Designing a minibinder for a BlaI/MecI/CopY family regulator

Our target was a BlaI/MecI/CopY family transcriptional regulator, with this sequence: MKKLPDSEFEIMKTVWANEPPISTNEIIAGLGGDKSWKPQTVLTLLVRLIERGFLRSEKNGKERIYFPLIAEEEYLQFETESFIEKFHQNSFLSLVNTLYKGKNLDDSELNELERWLKEKE

The starting design was an 89-residue minibinder: GRPPLTAYTEPGAAIFRRYGVDVTEDEVREMLRDIEEDEALLLDADGNVNLDVAMIFMVLDYLENGKASAEEAERITAYLASKYQDYVQ

All the structures and binding changes here came from computed predictions of each variant's interface, not from measurements.

We began with D52N in the binder's third helix, where Asp52 lay against the target's Gln40. The thing to know about D52N is that it greatly weakened the predicted interaction. The variant had no reliable placement on the target, so its contacts could not be read. Asparagine is nearly the same size as aspartate, which suggested that the charge mattered, though the Gln40 contact did not explain why.

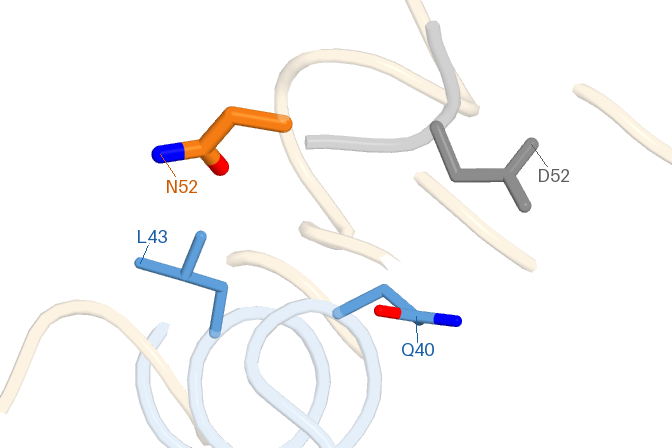
D52N overlaid on the parent's pose near target Gln40 and Leu43, with the old side chain gray, the new one orange and target residues blue. Dashes in these pictures mark polar contacts in a single prediction; the description keeps to bonds found in a majority of the models.

The starting design remained the parent, our best so far, for I56E + E64G. Ile56 rested against the target's Gln40 and Leu43, while Glu64 hydrogen-bonded to target Ser57 and formed a salt bridge with target Arg64. This variant was predicted to bind far less strongly. Its pose was uncertain. A charge beside a leucine, a lost salt bridge or a helix loosened by glycine could each have been responsible.

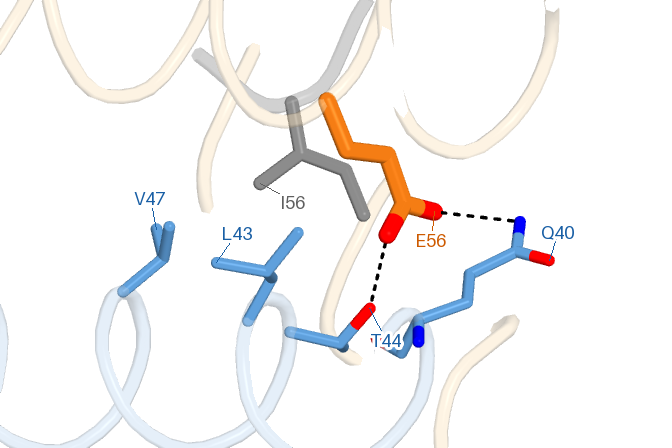
I56E beside target Gln40, Leu43, Thr44 and Val47.

Next came E74K + A81P in the fourth helix, where Glu74 grazed the target's Glu51 and Ala81 met its Arg48. Had this pair gone ahead, the parent would have been much the better binder, by prediction. No dependable complex emerged. Proline may have disrupted the helix, although the charge reversal was not tested separately.

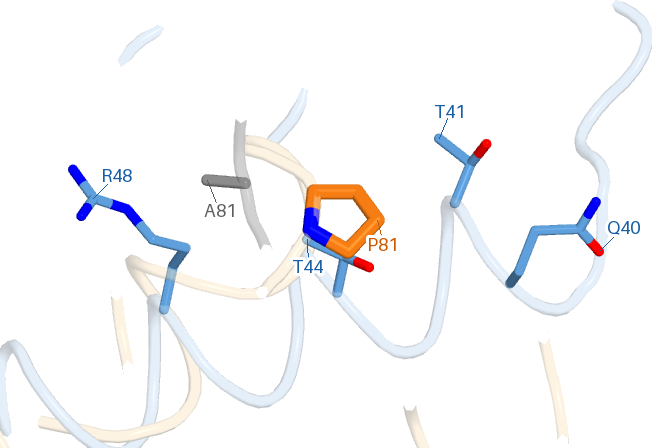
A81P overlaid on the parent's pose, with target Gln40, Thr41, Thr44 and Arg48.

D61N + L80F changed Asp61, which formed salt bridges with the target's Lys59 and Arg64, and Leu80, which touched its Thr44. With these substitutions, predicted affinity stayed about where it was, and we kept the parent. Asn61 hydrogen-bonded to target Arg64 and Phe80 still met target Thr44, while the binder's Tyr84 lost a backbone hydrogen bond to target Thr41. A neutral polar group apparently could stand in for the acid here.

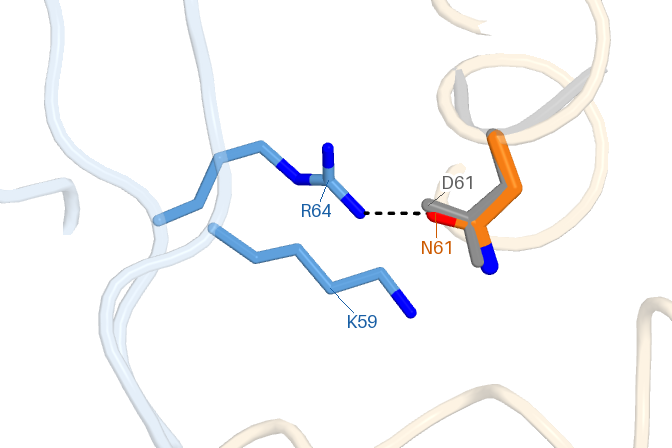
D61N with target Lys59 and Arg64.

Q85S + Y87W took us to the binder's tail. Gln85 only brushed the target's Ser7, Thr41 and Leu45, and Tyr87 leaned on its Lys38 and Thr41. Once both substitutions were in, the binder was expected to hold the target much as before, so neither was kept. Trp87 reached target Ser7, Thr41 and Leu45, while Ser85 skimmed that same threonine. The larger ring seemed to trade one contact for others without a net benefit.

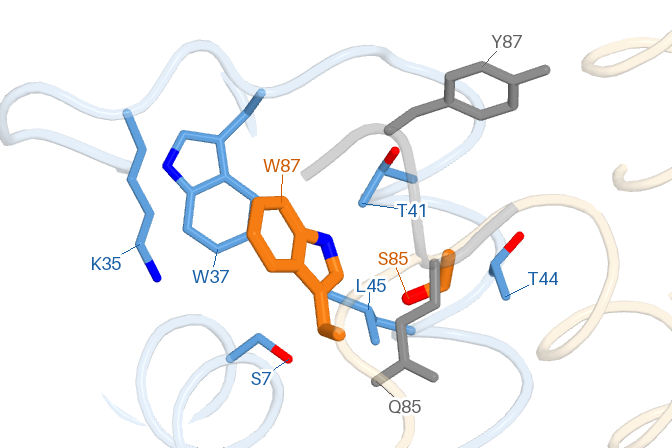
Q85S + Y87W, with the parent overlaid on the new pose, near target Ser7, Trp37, Thr41 and Leu45.

E64F replaced just the binder glutamate that engaged the target's Ser57 and Arg64. What mattered about E64F was that it sharply weakened the modelled interaction. There was no trustworthy pose to inspect, but phenylalanine can supply neither the side-chain hydrogen bond nor the salt bridge, so this site probably needed a polar, ideally acidic, partner.

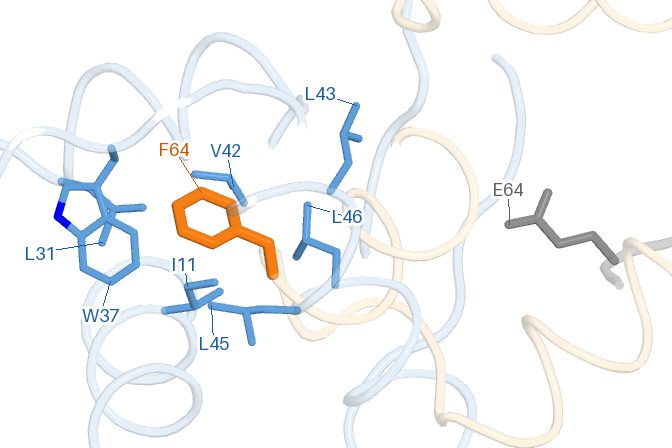
E64F overlaid on the parent's pose, with target residues including Ile11, Leu31, Trp37 and Leu43.

In D61Y + T77I, the binder gave up the aspartate paired with target Lys59 and Arg64, along with Thr77, which sat against target Val47 and Glu51. The prediction was that this variant bound much less strongly. Its position on the target was unresolved. An aromatic ring may have suited the two basic residues poorly, but isoleucine could also have contributed.

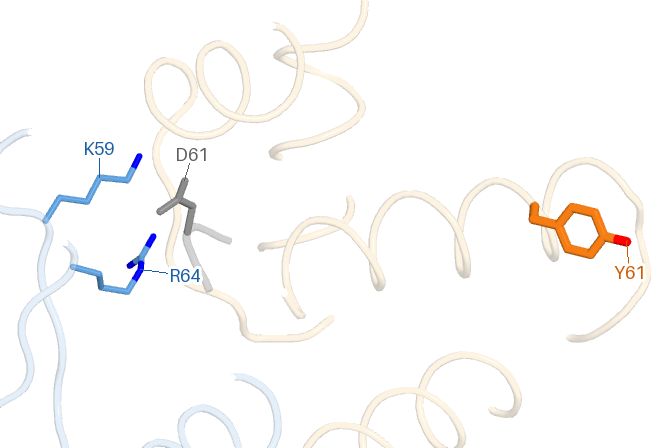
D61Y overlaid on the parent's pose beside target Lys59 and Arg64.

D61W + E64Q changed two binder acids around the target's Arg64: Asp61, which also reached target Lys59, and Glu64, which also reached target Ser57. Had we accepted the pair, the parent would have remained the better predicted binder by a wide margin. No convincing arrangement was found. Removing both charges from a basic patch was a plausible cause, as was the bulk of tryptophan.

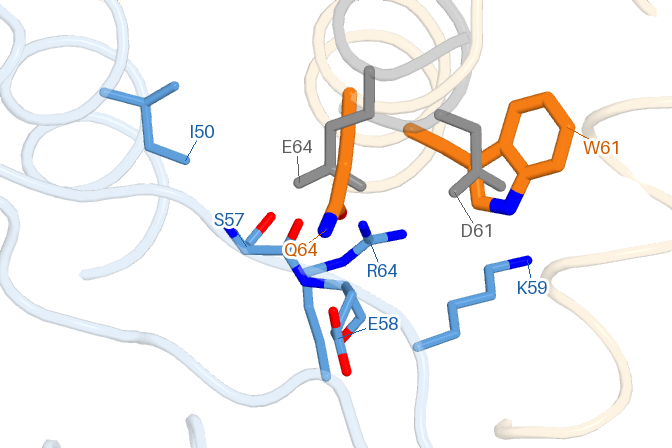
D61W + E64Q overlaid on the parent's pose, near target Ser57, Glu58, Lys59 and Arg64.

D61L + V88S again replaced the binder's partner for target Lys59 and Arg64, this time with Val88, which nestled against target Trp37 and Thr41. With this pair, computed affinity fell. The new contacts were too uncertain to describe. The cost may have come from the missing salt bridges, from losing a nonpolar neighbor for the target's tryptophan, or from both.

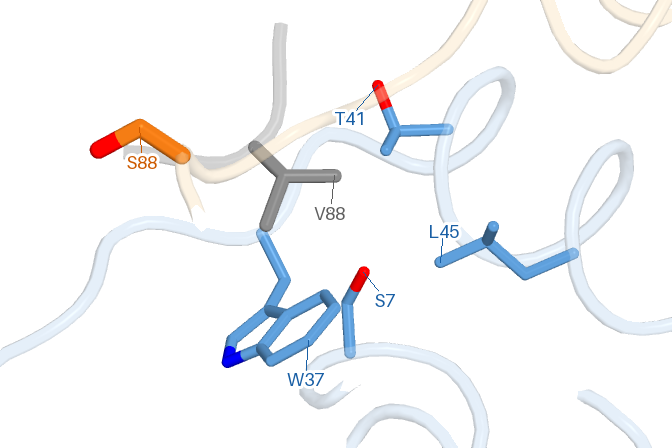
V88S overlaid on the parent's pose, with target Ser7, Trp37, Thr41 and Leu45.

D61E + T77V revisited Asp61, at the target's Lys59 and Arg64, and Thr77, at its Val47 and Glu51. Once these were in place, the binder was predicted to bind more tightly, and this became the parent. Glu61 kept both salt bridges and also pressed against target Lys59. Val77 met target Arg48 and Glu51, while the binder's Glu64 lost its packing against target Ser57. A longer acid may have reached the basic patch more comfortably, or swapping threonine's hydroxyl for a methyl may have improved packing.

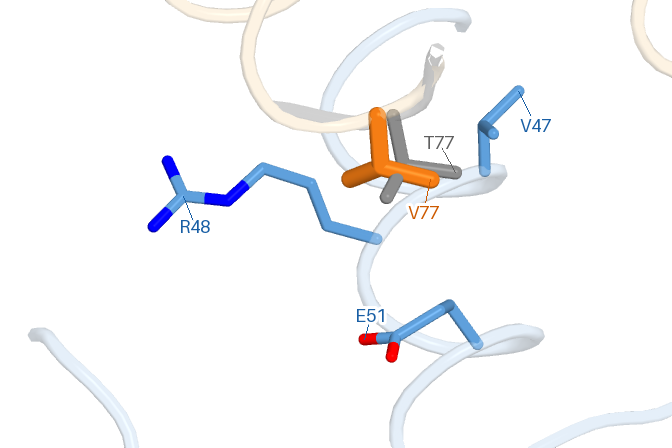
T77V with target Val47, Arg48 and Glu51.

On that new parent came V53I + E61N. Val53 fitted against the target's Pro39, Gln40 and Leu43, and Glu61 bridged its Lys59 and Arg64. The point about this pair is that it severely weakened the predicted interaction. No pose could be trusted. Asparagine had been tolerated at binder position 61 earlier, so crowding by isoleucine was a reasonable suspicion, but the background differed and losing the glutamate could also have hurt.

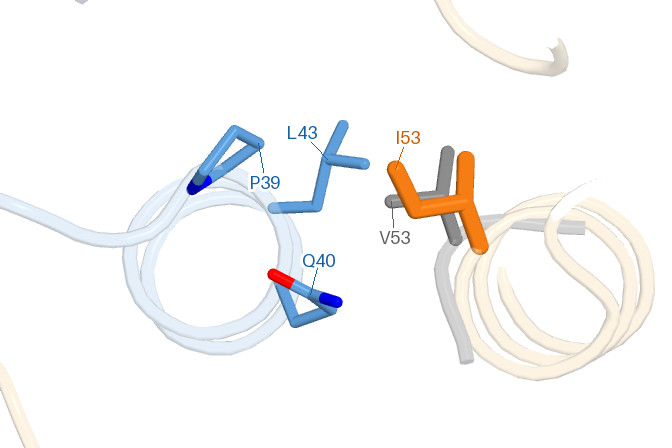
V53I beside target Pro39, Gln40 and Leu43.

A54V + I56L altered Ala54, which had no consistent contact with the target, and Ile56, which touched target Gln40 and Leu43. This variant probably bound more strongly, going by the prediction, and it became the parent. Val54 still made no lasting contact, while Leu56 added target Thr44. Elsewhere, the binder's Glu36, Leu41 and Phe57 picked up target Lys62, Pro39 and Arg64, respectively, and its Glu37, Asp38 and Asp52 lost interactions with target Arg64, Lys62 and Gln40. Leucine's different branching may have let the helix settle differently, though valine could have acted from within the binder.

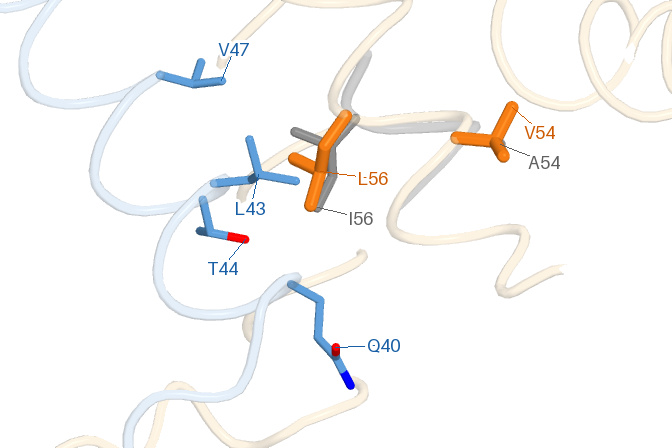
A54V + I56L with target Gln40, Leu43, Thr44 and Val47.

Y62F removed the hydroxyl from Tyr62, a third-helix residue with no persistent target contact. With this substitution going ahead, the parent was outperformed as a predicted binder, and the variant took its place. Phe62 did not engage the target either, but the binder's Glu74 gained packing against target Glu51, and its Val77 against target Thr44. The effect was presumably indirect, perhaps a small adjustment between the binder's helices.

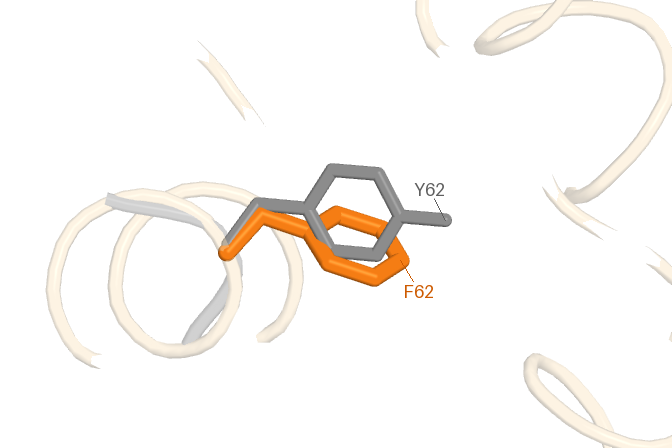
Y62F, with no target residue near enough to be drawn.

L56I + V77T restored two starting residues. In the current parent, Leu56 touched the target's Gln40 and Leu43, and Val77 its Thr44 and Val47. With the pair, predicted affinity fell steeply, and the parent stayed. Ile56 kept the same partners, while Thr77 met target Val47, Arg48 and Glu51 and hydrogen-bonded to the arginine. Other polar contacts appeared, but the binder's Glu36 and Glu37 lost packing against target Lys62 and Glu63. Fit seemed to matter more than added polar bonds, though neither reversal could be blamed alone.

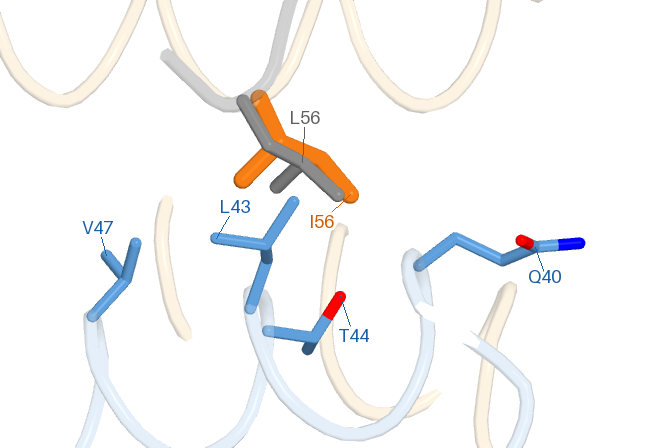
L56I beside target Gln40, Leu43, Thr44 and Val47.

Then came L41F + E74H. Leu41 lay on the target's Thr24 and Pro39. Glu74 formed a salt bridge with target Arg48 and a backbone hydrogen bond with target Glu51, whose like charge sat close by. Once both were changed, the binder was expected to bind far more loosely, so neither was retained. Phe41 added target Asn25 and Ile28, while His74 kept only the backbone bond. Losing the salt bridge may have outweighed any relief from repulsion, or the phenyl ring may have strained the binder's loop.

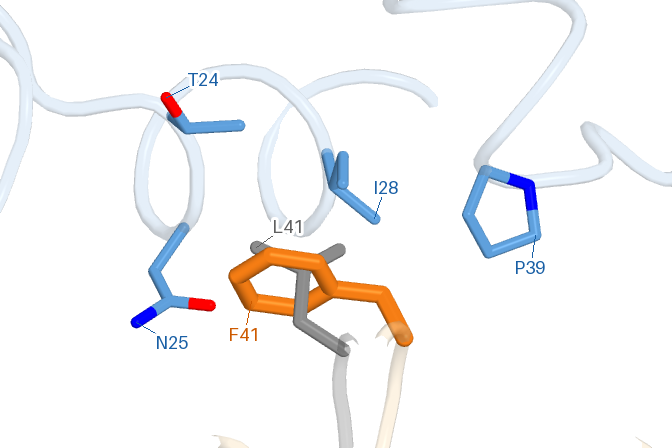
L41F with target Thr24, Asn25, Ile28 and Pro39.

E37Y changed a binder loop residue that touched the target's Glu63 and hydrogen-bonded to the backbone of its Arg64. The thing to note is that it left the predicted interaction essentially alone, and the parent stood. Tyr37 spread across target Lys59, Lys62, Glu63 and Arg64, hydrogen-bonding to the arginine. The broader contact perhaps only made up for removing an acid from basic surroundings.

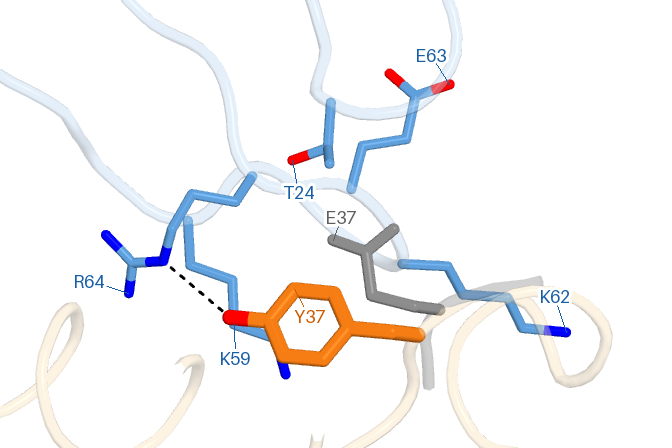
E37Y among target Thr24, Lys59, Lys62, Glu63 and Arg64.

D34E + Y84L involved Asp34, which made a backbone hydrogen bond to the target's Lys59, and Tyr84, which rested on its Gln40. This variant was predicted to bind about as strongly as the parent and was not carried forward. Glu34 preserved the bond, as a backbone interaction would allow, and Leu84 scarcely reached target Gln40, suggesting that the ring had contributed little.

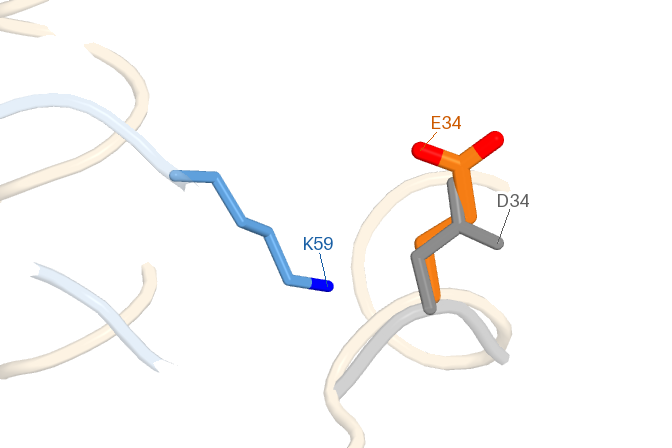
D34E beside target Lys59.

The best design overall carried A54V + I56L + D61E + Y62F + T77V. It was predicted to bind far better than the start, with a confidently modelled interface, and this was its sequence: GRPPLTAYTEPGAAIFRRYGVDVTEDEVREMLRDIEEDEALLLDADGNVNLDVVMLFMVLEFLENGKASAEEAERIVAYLASKYQDYVQ

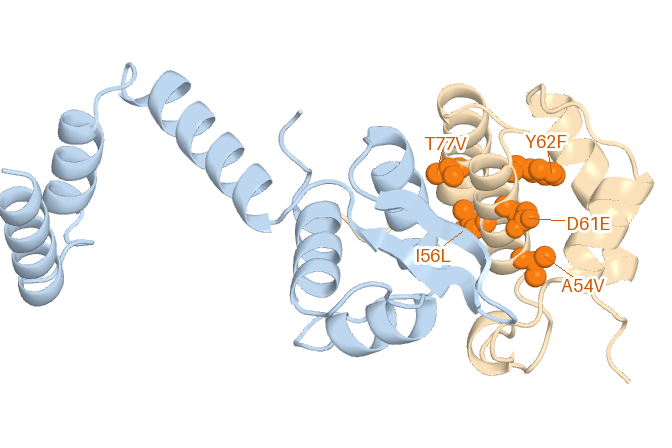
The final complex, with the target pale blue, the binder pale orange and side chains that differ from the start as orange spheres.

So what did this target want? The predictions favored a nonpolar center, with the binder's Val53, Leu56, Phe57, Leu60 and Val77 covering the target helix from Pro39 to Val47. Beside it they favored acids: binder Glu61 and Glu64 at target Arg64, and binder Glu74 at target Arg48. Away from the interface, phenylalanine was preferred to tyrosine at binder position 62, the only gain traced to a single substitution. Binder positions 34, 37, 80, 84, 85 and 87 accepted the changes tried without benefit.

The predictions argued against replacing the binder's Asp52 with asparagine or its Glu64 with phenylalanine. Less certainly, because the substitutions came in pairs, they disfavored aromatic or nonpolar residues at binder position 61, a charge at 56, extra bulk at 41 or 53, loss of the acid at 74, and proline in the fourth helix. Overall, they favored snug nonpolar side chains against the target's helix and acidic ones facing its arginines.